Target, an acetyltransferase from Streptomycetaceae: MTAVSKRVPAAITTERLVLRLFGPGDADDRYAYQSLPEVARYLYRPPLTREACAESIAARAGGTDWRADGDSLLLAVCRADEPGVMGEVVLTLRSAHARQAEIGWVFNPRYAGQGYATEAASALISLAFGQLDAHRVFARLDVLNTASVRVCERLGMRREAHLIDNDLDGDRWGSEYVYALLAREWTG

Starting binder: MKVTLEELVEKMKKAMAKKGIDNPDLAFALATRIHELLKDHPEKNKFYITFSSYGKDEPLEFDVYEN

All structures and binding effects were predicted from modelled complexes, and none was measured.

## Mutant 1: N23D+R33K

Introducing N23D+R33K into the binder was predicted to lower binding, so the starting design remained the parent sequence. The substitutions added an acid to a loop and exchanged basic side chains in helix 2. Neither design could be placed reliably on the target, leaving no contacts to explain the difference.

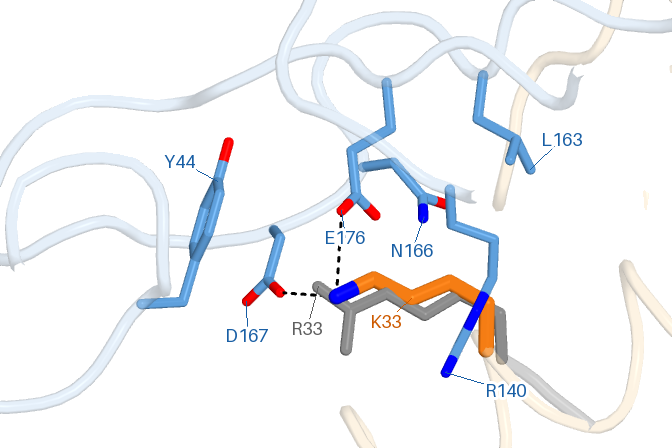
R33K (old side chain gray, new orange) is shown with target residues in blue, including R140, D167 and E176. Each close-up shows one of several predicted models, with close polar atoms joined by dashes; the text counts only contacts that most of the models share.

## Mutant 2: S52P

The model indicated that S52P greatly strengthened the interface, and this mutant became the parent sequence. The binder now adopted a well-defined position, with loop residue P52 against target R159, A161 and H162. Proline restricts the backbone and may have held the loop in a shape that fitted this target strand.

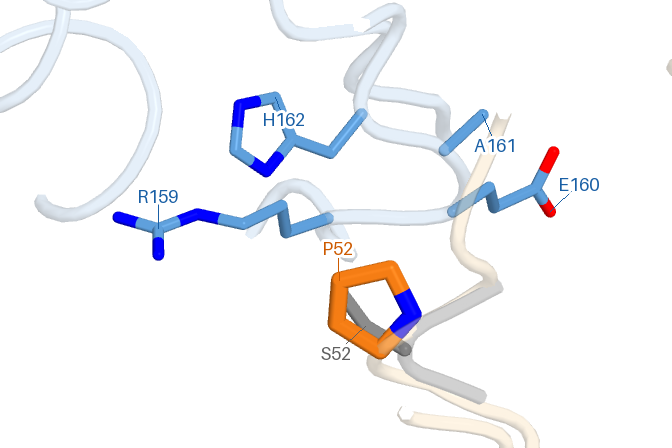
S52P is shown with target R159, E160, A161 and H162.

## Mutant 3: L26H

L26H was of interest because it severely impaired predicted binding, and it was dropped. In helix 2, L26 had rested against target E160, whereas the mutant had no dependable placement. A polar ring was probably a poor replacement for the aliphatic leucine.

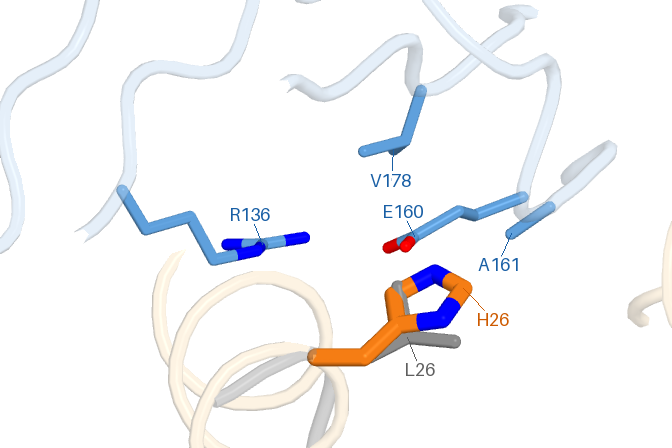
L26H is overlaid on the parent complex beside target E160 and A161.

## Mutant 4: L30E

Introduced into the parent sequence, L30E was a major setback for predicted binding and was discarded. L30, in helix 2, had contacted target A161 and L163, but the mutant complex was uncertain. Burying a charge against these nonpolar residues was the likely cost.

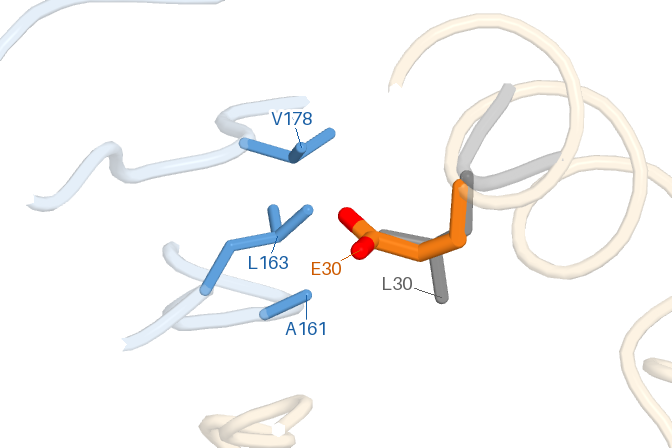
L30E is overlaid on the parent complex beside target A161, L163 and V178.

## Mutant 5: T50I

Introducing T50I lowered predicted binding, so threonine stayed. This strand 1 position kept its backbone hydrogen bond to target H162, and binder I50 and Y48 both gained contact with target I164. However, binder F28, L30 and P52 lost contact with target R94, A161 and H162, respectively, which may have outweighed the local gain.

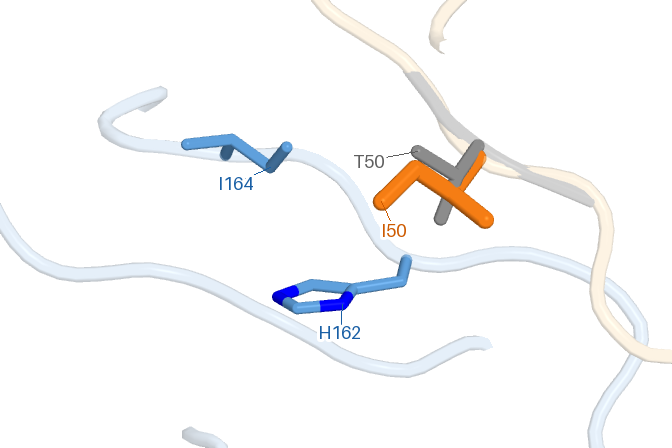
T50I is shown with target H162 and I164.

## Mutant 6: A29D+K44W

According to the model, A29D+K44W greatly weakened the interface, and the pair was rejected. A29, in helix 2, had touched target F138. Loop residue K44 had hydrogen-bonded to the backbone of target D165 and lain against N166 and W173. The mutant lacked a reliable binding mode, and this comparison alone could not separate the two substitutions.

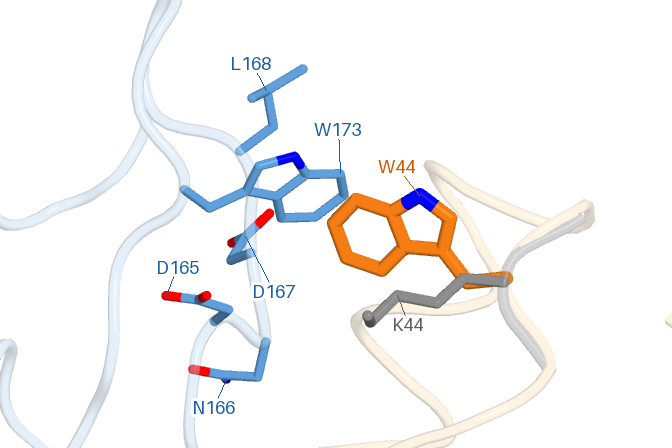
K44W is overlaid on the parent complex beside target D165, N166 and W173.

## Mutant 7: L37F+Y48R

L37F+Y48R was notable for sharply impairing predicted binding and was not kept. In helix 2, F37 still touched target D167 but traded N166 for W173. In strand 1, R48 kept the backbone hydrogen bond to target I164 and added packing there. Binder H41 lost its contacts with target D167 and L168, and binder K44 left target N166, suggesting that the neighbouring binder loop had been disturbed.

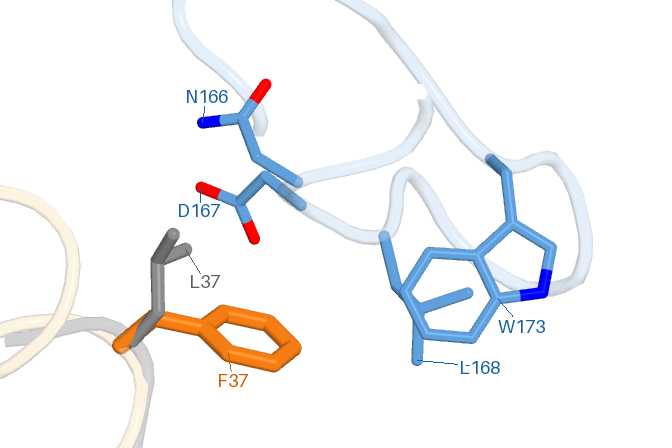
L37F is shown with target N166, D167, L168 and W173.

## Mutant 8: A29D+S53A

Introduced together, A29D+S53A improved predicted binding and gave the new parent sequence. D29 retained contact with target F138 and formed a salt bridge with R136. Loop residue A53 preserved serine's contact with target R158 and backbone hydrogen bond to R159, and also reached E160. Binder F28 lost contact with target R94.

Either the charge pairing or the closer loop packing could have supplied the gain. Because D29 was accommodated here, K44W was the likelier liability in mutant 6.

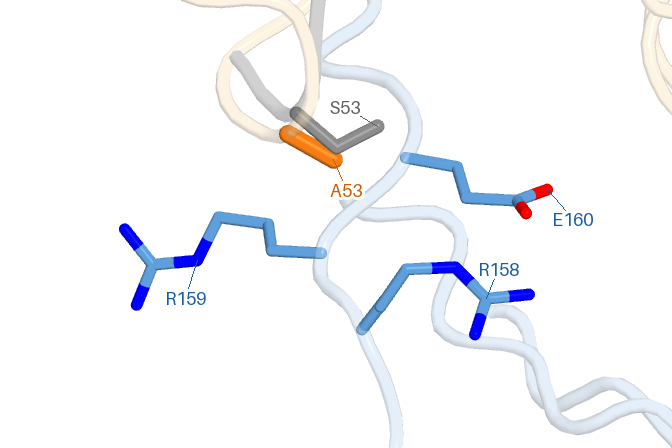
S53A is shown with target R158, R159 and E160.

## Mutant 9: Y48E

Introducing Y48E left predicted binding about the same, and the parent sequence was retained. E48 kept the backbone hydrogen bond to target I164 and added packing against it, while binder H41 lost its hydrogen bond to target D167. Position 48 appeared to act mainly through its backbone.

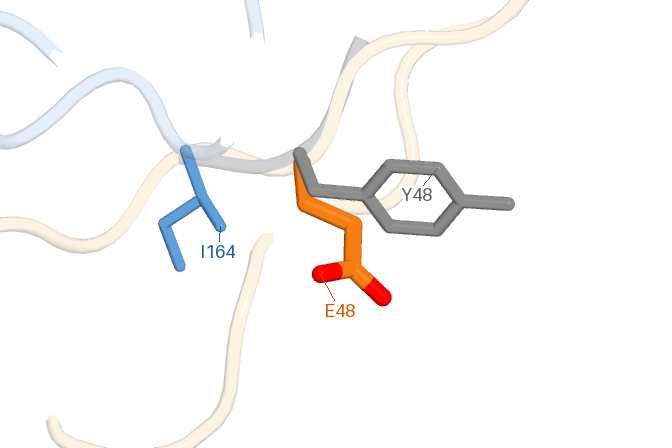
Y48E is shown with target I164.

## Mutant 10: D25Q+A53V

In the model, D25Q+A53V weakened the interface substantially and was set aside. In helix 2, Q25 still touched target Q100 and R136 but lacked aspartate's hydrogen bond to H135. V53 retained alanine's contacts. Binder L26 gained target A161, and binder F28 lost target S95. The missing hydrogen bond, the loss of an acid near target R136 or valine's branching could each have contributed.

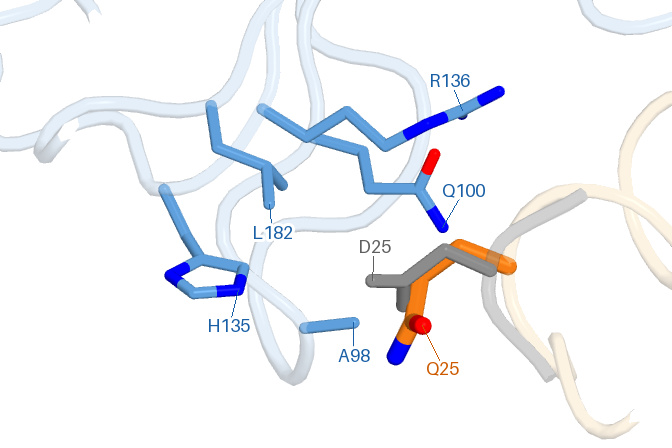
D25Q is shown with target Q100, H135 and R136.

## Mutant 11: L26Y+R33W

L26Y+R33W merited attention because it greatly reduced predicted binding, and it was discarded. The mutant could not be positioned with confidence. Tyrosine put a larger ring at the site facing target E160. Tryptophan removed the helix 2 arginine that had formed salt bridges with target D167 and E176, despite lying against the like-charged R140. Either change could have been responsible.

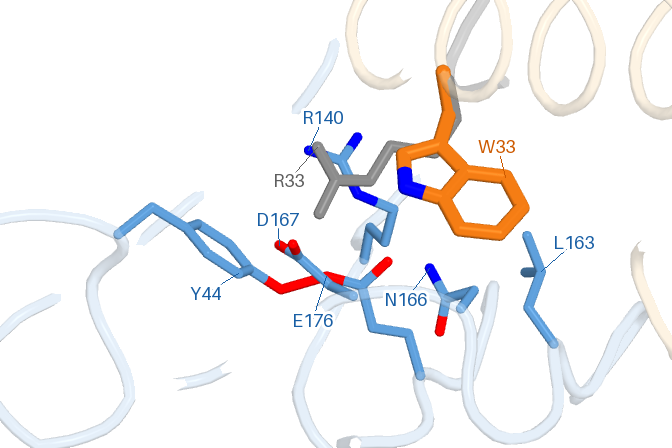
R33W is overlaid on the parent complex beside target R140, D167 and E176.

## Mutant 12: D29A+F51A

Introduced into the parent sequence, D29A+F51A was a large setback for predicted binding and was dropped. The binder's placement became uncertain. D29A removed the acid that paired with target R136, but alanine had been tolerated there in mutant 2, which cast suspicion on F51A. Loop residue F51 had only grazed target E160 and A161, so its contacts offered little explanation, although it may have supported the binder's own fold.

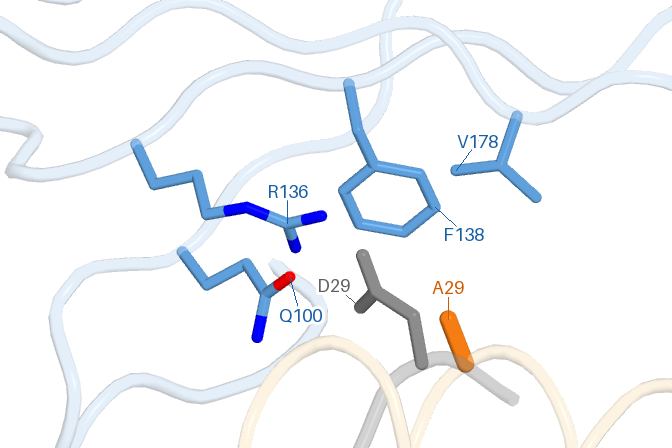
D29A is shown with target R136 and F138.

## Mutant 13: L26Q+P52I

Introducing L26Q+P52I lowered predicted binding sharply, and neither substitution was kept. L26 had met target E160, and P52 had met target R159, A161 and H162, but the mutant gave no trustworthy complex. Loss of proline's rigidity was a plausible cause given mutant 2, though the polar glutamine may also have mattered.

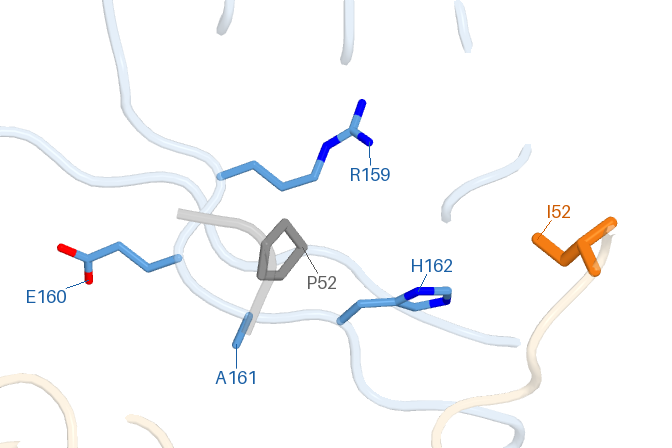
P52I is overlaid on the parent complex beside target R159, A161 and H162.

## Mutant 14: L26F+T50I

The model indicated that L26F+T50I greatly weakened the interface, so the parent sequence stood. F26 touched target A161 as well as E160. I50 kept its backbone hydrogen bond and, with binder Y48, again gained packing against target I164. Binder D25, however, lost target Q100, H135 and R136. T50I alone had been less damaging in an earlier parent, suggesting that the bulky F26 added to the loss by displacing its neighbour.

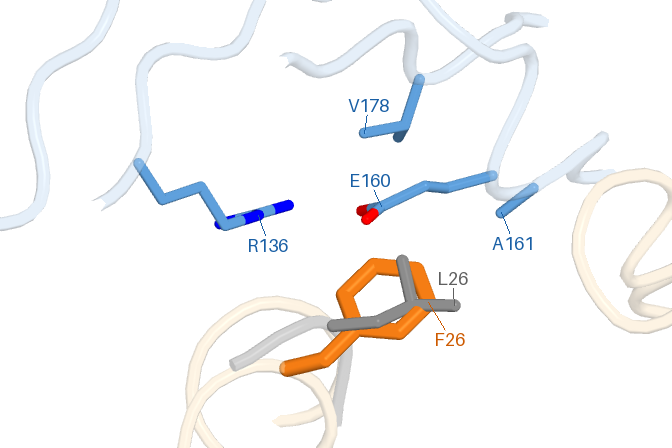
L26F is shown with target R136, E160, A161 and V178.

## Mutant 15: R33E

R33E was informative because it impaired predicted binding, and it was not adopted. E33 formed a salt bridge with target R140 and a hydrogen bond to N166, but gave up the bridges to D167 and E176 and sat near the latter's negative charge. Binder Y48 gained packing against target I164, while binder L30 lost target A161. On balance, this mixed-charge patch appeared to prefer arginine.

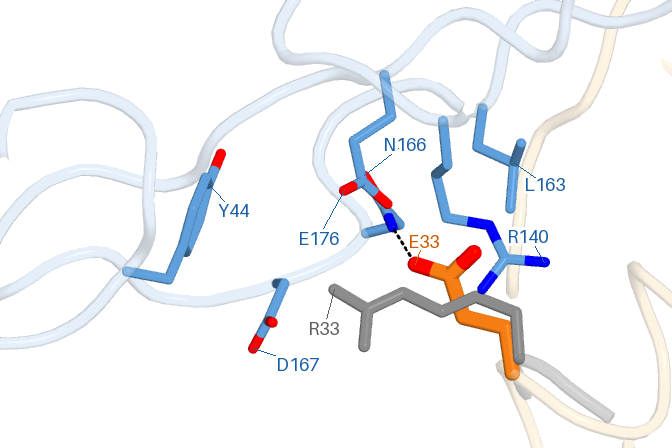
R33E is shown with target R140, N166, D167 and E176.

## Final design and target preferences

The best design carried A29D+S52P+S53A and was predicted to bind far better than the start.

Final binder: MKVTLEELVEKMKKAMAKKGIDNPDLAFDLATRIHELLKDHPEKNKFYITFPAYGKDEPLEFDVYEN

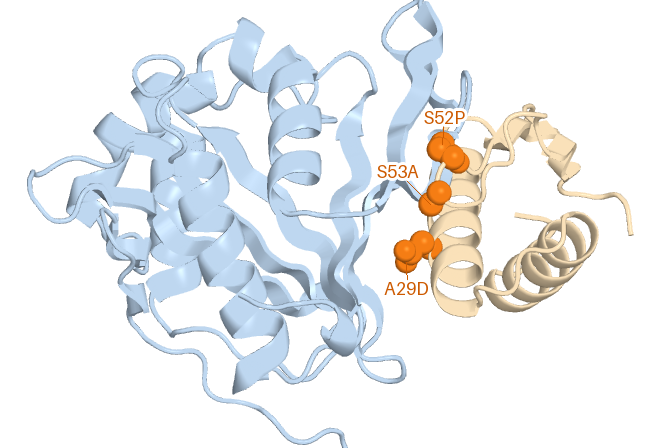
The final complex is shown with the target pale blue, the binder pale orange and the side chains of A29D+S52P+S53A as orange spheres.

The predictions favored a binder that paired its backbone at positions 48, 50 and 53 with target I164, H162 and R159. Proline at 52 gave the clearest gain. Position 50 preferred threonine to isoleucine, whereas 48 accepted tyrosine or glutamate. Alanine at 53 was favored jointly with aspartate at 29, which faced target R136.

Along helix 2, the preferred design placed D25 by target H135 and R136, leucines 26 and 30 against target E160, A161 and L163, and R33 by target D167 and E176. Binder E36 paired with target R140, while binder L37, H41, K44 and F47 covered target D165 to L168 and W173.

The predictions argued against histidine at binder position 26 and glutamate at 30 or 33. Paired substitutions also cautioned, less conclusively, against glutamine at 25 or 26, large aromatics at 26, 33, 37 or 44, valine at 53, and removal of F51 or P52. Extra local packing brought no predicted benefit when established contacts along helix 2 were lost, unless it came, as in mutant 8, with a new salt bridge.